# Side-chain preferences at the surface of an OmpR/PhoB-type domain

The surface covered by the binder was largely helical, with a histidine, several aliphatic side chains and flanking arginines. It belonged to an OmpR/PhoB-type domain-containing protein from the Rhizobium/Agrobacterium group. All structures and binding outcomes described here were computed, and none was measured.

Target sequence: MNHIPQTSQFCCPSCGGHIGTAAPLEQVVENITQPSRRIIMAMLAEKPGKAVYRDRIIDRIYGGRADGGPDTADHVIAAIVSQLRRQIEPFGWTITNSRGGAGNLAQWRLIPVEVTP

Starting 80-residue minibinder: NPNNNAGGAPEAELMARIEEKKRSVVEFVKQGLSEKEVLDRIVKKYDKKWPPFNLEQLEIIMHTLSGFIKMLQRMLRGLQ

This is the structural model for those sequences.
Amino acid sequence: MNHIPQTSQFCCPSCGGHIGTAAPLEQVVENITQPSRRIIMAMLAEKPGKAVYRDRIIDRIYGGRADGGPDTADHVIAAIVSQLRRQIEPFGWTITNSRGGAGNLAQWRLIPVEVTP
Amino acid sequence: NPNNNAGGAPEAELMARIEEKKRSVVEFVKQGLSEKEVLDRIVKKYDKKWPPFNLEQLEIIMHTLSGFIKMLQRMLRGLQ
Repeated sequence: MNHIPQTSQFCCPSCGGHIGTAAPLEQVVENITQPSRRIIMAMLAEKPGKAVYRDRIIDRIYGGRADGGPDTADHVIAAIVSQLRRQIEPFGWTITNSRGGAGNLAQWRLIPVEVTP
Repeated sequence: NPNNNAGGAPEAELMARIEEKKRSVVEFVKQGLSEKEVLDRIVKKYDKKWPPFNLEQLEIIMHTLSGFIKMLQRMLRGLQ
């Protein structure tokens, strides 16, 4: 906790109203030491709220491997995202999951916990 | 061996967690779920207090469970 400030408020940037608490993303990212979690978090934190598609994450993690990654790469990545979500929620951030129909359209977004539906 | 630093303790725990999940796999396969659906259910259950497995360990888990699911599905279809 010493590296993540306690904040009592999330503030809406437009209205200035108080909506909850989230630690600064830079400090949250700094606390992620697991290599694959860190890669995925960096992708999500580049533009919070923007979708990151599973296929992009698979390509970033496995794209350089001669074998192209395991047949179960989509489930391996989903498991890492699940671990990452649990790791960051105490700091006021979460990762939402949605699908556009086909499995290849699975996507995740990094958002403050207070904004989640 | 360059992997000796993670030794027998992570492997024993990895194998124990795989065996734990096989019971759930049997239940899900008996329900007629596809391999993809079974693995989705296992990932959801992964959030429970497991050791933080790295990428390679997760690959081993998923590969092993995938093979187990395929074997069970063959047995249930009676193709063997």

The binder met the target through helices 2 and 3 and their connecting loop. Each mutant was made from, and compared with, the best design so far, termed the incumbent.

## The contact with target Ile61

The first substitution, L55K, replaced a leucine in binder helix 3 that rested against target Ile61. With L55K in place, the binder was predicted to underperform the incumbent by a wide margin. The mutant could not be placed reliably on the target, but a charged side chain was presumably a poor partner for isoleucine.

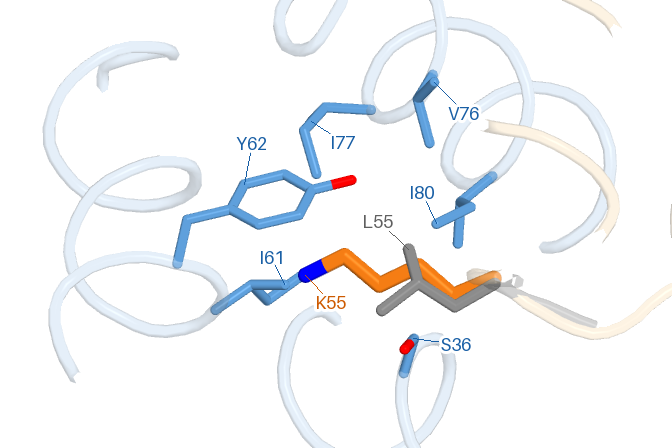
L55K overlaid on the earlier pose near target Ile61 and Tyr62, with the old side chain gray, the new one orange and target residues blue. The close-ups each come from a single predicted structure, whose polar contacts are dashed; the description keeps to bonds found in a majority of the models.

L55Q exchanged the same leucine for a neutral amide. Following this substitution, predicted binding was greatly reduced, and the pose was again uncertain. Since glutamine is uncharged, the likelier problem in both mutants was the loss of a hydrophobic contact.

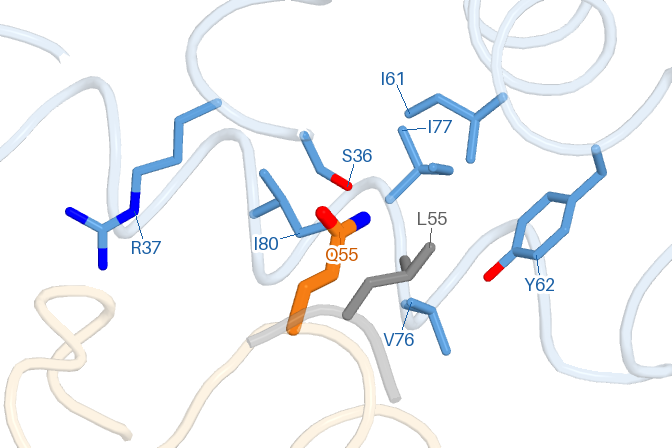
L55Q overlaid on the earlier pose near target Ile61, Tyr62 and Ile80.

## The surroundings of target His75

Leu39, in binder helix 2, lay against target His75. L39Y rendered the modelled binder less sticky toward the target. No dependable pose emerged, so crowding by the larger ring was only a conjecture.

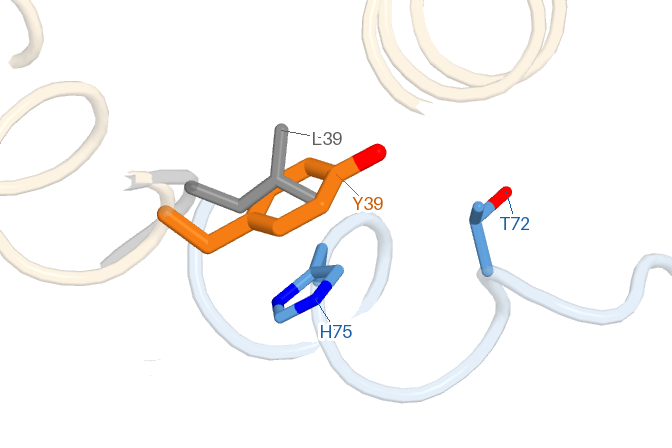
L39Y beside target Thr72 and His75.

D40S shortened the neighbouring binder aspartate, which hydrogen-bonded to His75. Computed binding came out stronger than for the incumbent, and the substitution was carried forward. Serine preserved the hydrogen bond, so the contacts alone did not explain the gain. A small, neutral hydroxyl may have been cheaper to shield from water than a carboxylate.

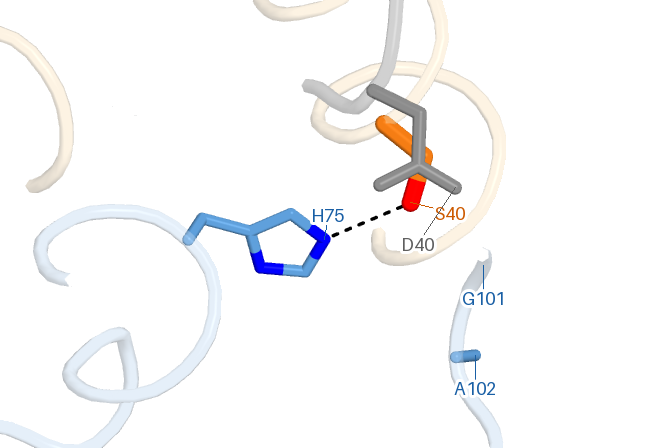
D40S with target His75, Gly101 and Ala102.

L39E put a carboxylate in place of the leucine lying on His75. Swapping it in left a far weaker predicted binder, whose position on the target was unresolved. Glutamate probably could not reproduce the nonpolar fit of leucine.

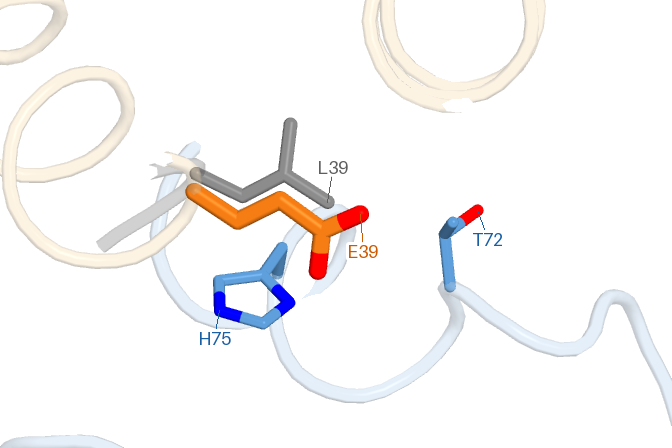
L39E overlaid on the earlier pose beside target Thr72 and His75.

Met62, in binder helix 3, touched target Thr72, His75 and Val76. With M62F in place, the binder appeared in the model to outbind the incumbent by a large margin, and it became the new incumbent. Phenylalanine kept those contacts and also reached target Ala79. The rigid, nonpolar ring likely covered this patch more fully than flexible methionine.

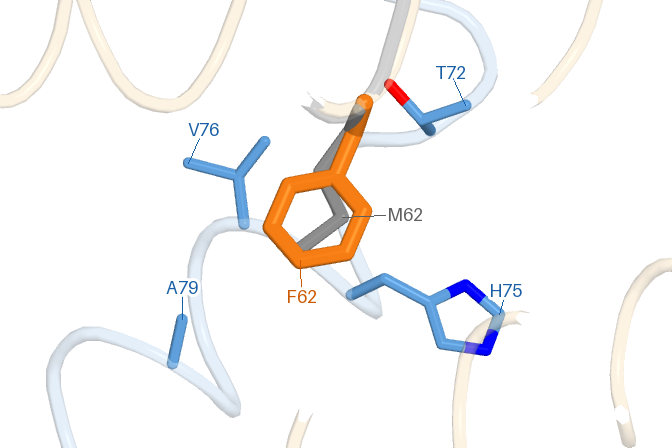
M62F among target Thr72, His75, Val76 and Ala79.

## Binder helix 1

E11P replaced a glutamate in binder helix 1 that had no persistent contact with the target. Following the substitution, predicted binding was reduced. Proline made no lasting contact either, so any effect was probably indirect, perhaps through its tendency to disrupt helices.

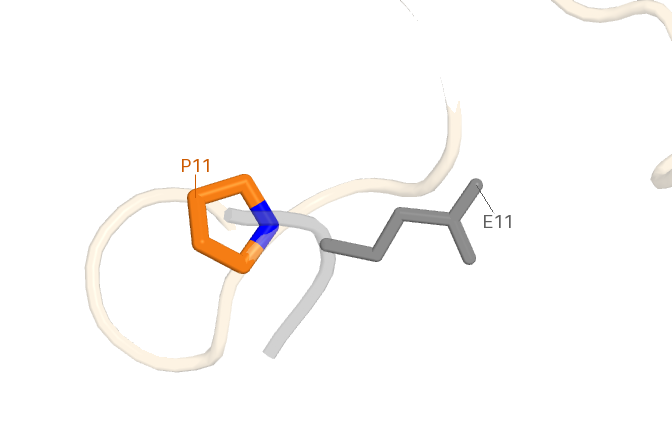
E11P, with no target residue near enough to be drawn.

## Binder positions 39 and 62 against target His75

L39F exchanged the binder leucine on His75 for an aromatic ring, in a design now carrying Ser40 and Phe62. It rendered the modelled binder much less sticky. The ring still touched His75, but the hydrogen bonds from the binder's Lys36 backbone and Ser40 to that histidine disappeared, as did the one from binder Asp47 to target Ser82. The added bulk may have shifted helix 2.

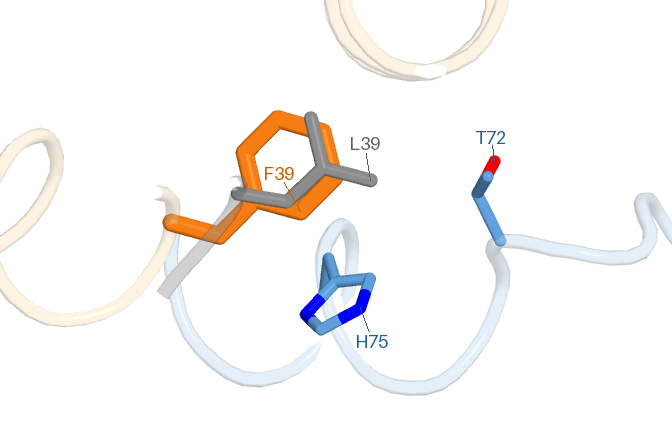
L39F beside target Thr72 and His75.

L39Y was then tested at the same His75 contact in this newer background. Computed binding came out far weaker than for the incumbent. Tyrosine lay against the histidine, but the same Lys36 and Ser40 hydrogen bonds were lost, and binder Val43 left target Ala78. This again suggested that a ring displaced its neighbours.

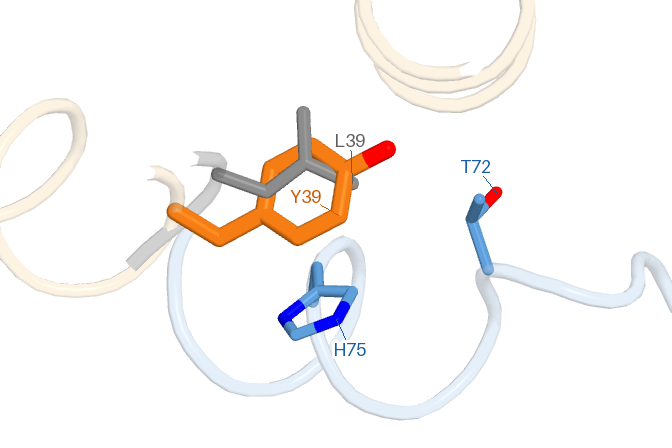
L39Y in the Phe62-containing binder, beside target Thr72 and His75.

L39E was likewise revisited, once more removing the leucine from His75. Swapping it in left a much weaker predicted binder. Glutamate touched His75 and formed its own hydrogen bond to it, yet the contacts lost with tyrosine were lost here too. Bulk alone therefore seemed an insufficient explanation, and both the shape and the nonpolar character of leucine probably mattered.

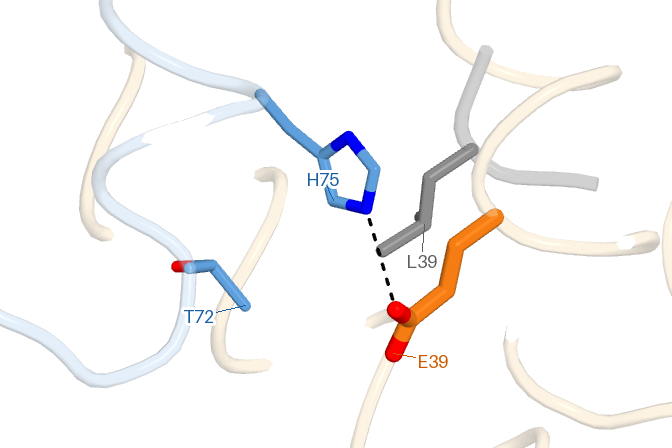
L39E in the Phe62-containing binder, beside target Thr72 and His75.

F62Q replaced the binder ring spanning target Thr72, His75, Val76 and Ala79. With it in place, the binder was predicted to fall far behind the incumbent, and no trustworthy pose was obtained. Glutamine resembles the original methionine in length, which pointed to polarity as a likely cause.

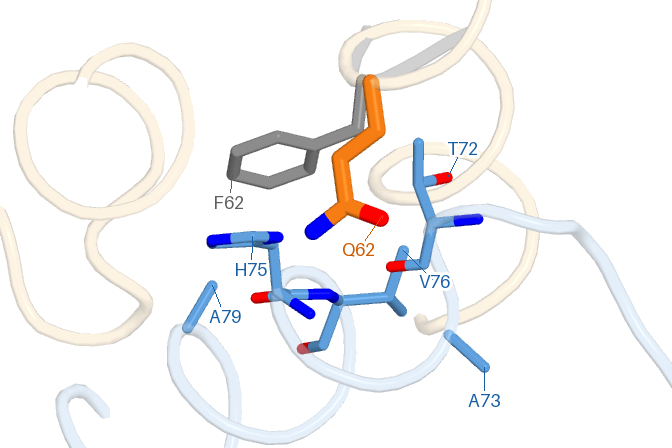
F62Q overlaid on the earlier pose near target Thr72, His75, Val76 and Ala79.

## The target helix from His75 to Gln83

Leu58, in binder helix 3, sat against target Ala79 and Ile80. Following L58H, predicted binding was sharply reduced. Histidine stayed on Ile80 and hydrogen-bonded to target Gln83, but no longer touched Ala79. The polar bond apparently did not repay the lost hydrophobic fit.

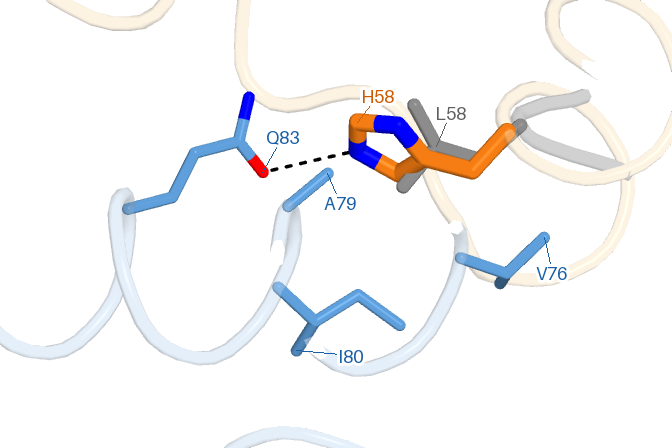
L58H with target Ala79, Ile80 and Gln83.

L58N offered the same Ala79 and Ile80 patch a small amide instead of leucine. It rendered the modelled binder far less sticky, with no well-defined pose. Asparagine is branched much like leucine, so shape without hydrophobicity seemed inadequate here.

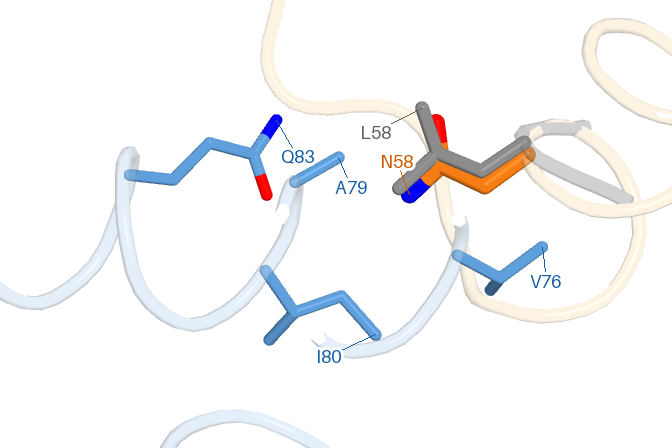
L58N overlaid on the earlier pose near target Val76, Ala79, Ile80 and Gln83.

S40V removed the binder hydroxyl that hydrogen-bonded to His75. Computed binding came out much weaker than for the incumbent. Valine only grazed the histidine, and its side chain could not form the bond that both aspartate and serine had made, which plausibly accounted for the decline.

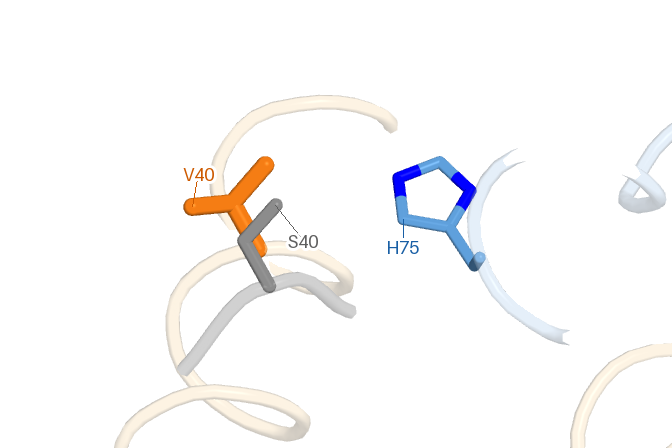
S40V beside target His75.

## The binder loop and helix 3

Asp47, in the binder loop, hydrogen-bonded to target Ser82. Swapping in the neutral amide, D47N, left a far weaker predicted binder. Asparagine kept that bond, packed against Ser82 and added a backbone hydrogen bond to target Arg86, while binder Pro51 lost its backbone bond to target Gln83. These changes did not readily explain so large a drop, but the negative charge may have been valuable near target Arg85 and Arg86.

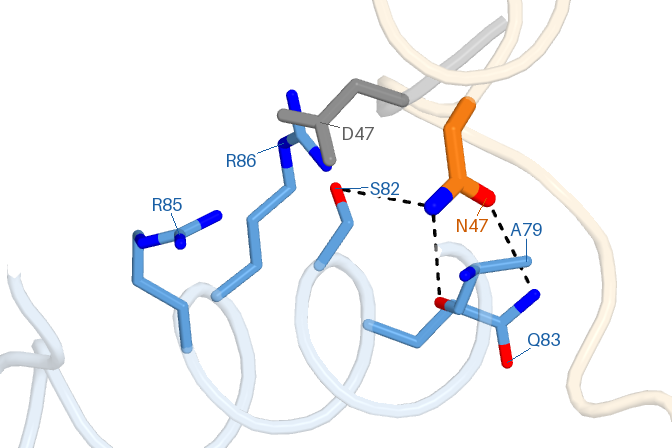
D47N with target Ser82, Gln83, Arg85 and Arg86.

K48E reversed the charge of a binder lysine that leaned on Arg86. With it in place, the binder was predicted roughly to match the incumbent, which was retained. Glutamate scarcely reached the arginine and formed no salt bridge, suggesting that this side chain contributed little with either charge.

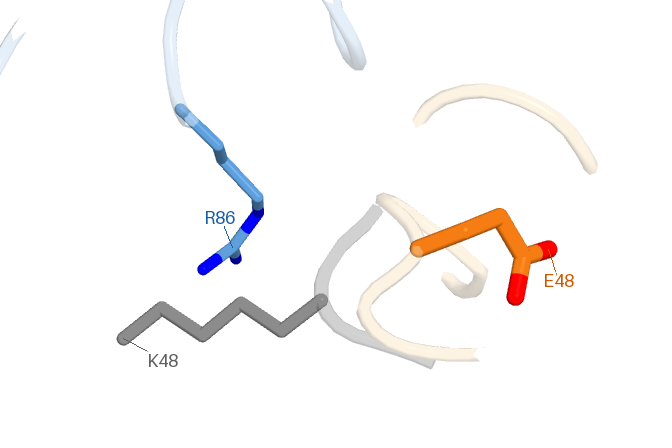
K48E beside target Arg86.

F62Y added a hydroxyl to the binder ring covering target Thr72, His75, Val76 and Ala79. Following the substitution, predicted binding was greatly reduced. The ring lost Ala79 while keeping its other partners, and binder Leu58 gained a contact with Val76. The site perhaps could not accommodate a polar tip without moving the ring.

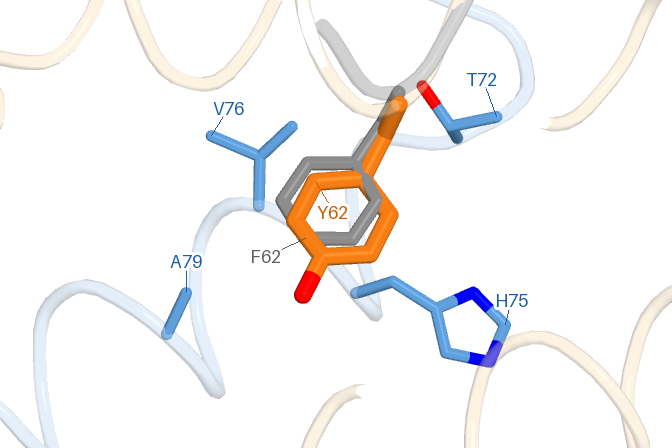
F62Y among target Thr72, His75, Val76 and Ala79.

P51D replaced the binder loop proline whose backbone hydrogen-bonded to target Gln83. It rendered the modelled binder stickier and was kept. Asp51 formed a salt bridge with target Arg86 and a backbone hydrogen bond to target Arg37. Binder Asp47 also gained a salt bridge to Arg86 and a backbone bond to Ser82, and binder Trp50 a backbone bond to Gln83, although binder Leu55 lost contact with target Tyr62. The added charge and a less constrained backbone may both have helped the loop settle against the arginines.

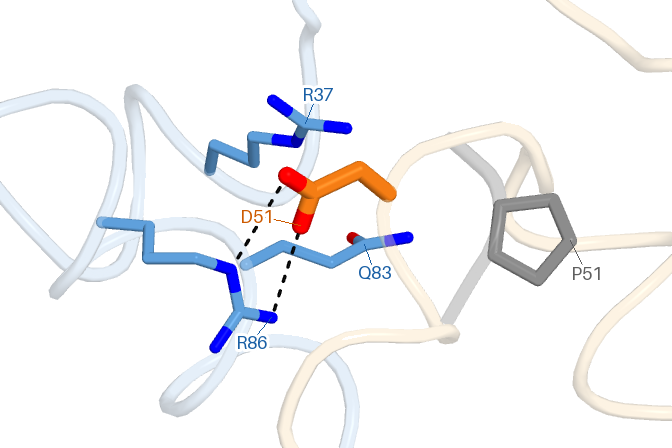
P51D with target Arg37, Gln83 and Arg86, the old binder overlaid on the new pose.

## What the target wanted from a binder

The best design overall combined D40S, M62F and P51D. It was predicted to bind far better than the starting design, with a confidently modelled interface.

Final sequence: NPNNNAGGAPEAELMARIEEKKRSVVEFVKQGLSEKEVLSRIVKKYDKKWDPFNLEQLEIIFHTLSGFIKMLQRMLRGLQ

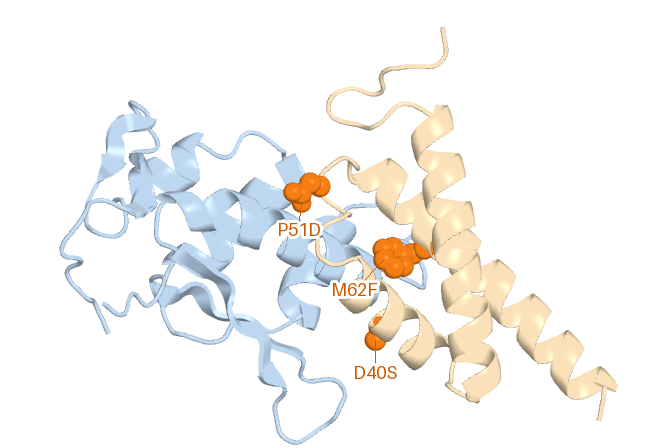
The final complex, with the target pale blue, the binder pale orange and side chains that differ from the start as orange spheres.

The predictions favored a nonpolar centre, with binder Phe62 across target Thr72, His75, Val76 and Ala79, Leu58 on Ala79 and Ile80, and leucine retained at position 55. Against target His75, they favored leucine at binder position 39 and a small hydrogen-bonding serine at 40. In the loop, they favored aspartates at 47 and 51 facing target Arg85 and Arg86, whereas position 48 tolerated either charge. Binder Lys36, Val43, Trp50, Phe53 and Glu59 also made contacts, including a salt bridge from Glu59 to target Arg65, but were never varied.

The predictions disfavored polar side chains at binder positions 55, 58 and 62, even tyrosine at 62, along with aromatic rings or glutamate at 39, valine at 40, asparagine at 47 and proline at 11. A new hydrogen bond did not rescue predicted binding where it came at the expense of established packing.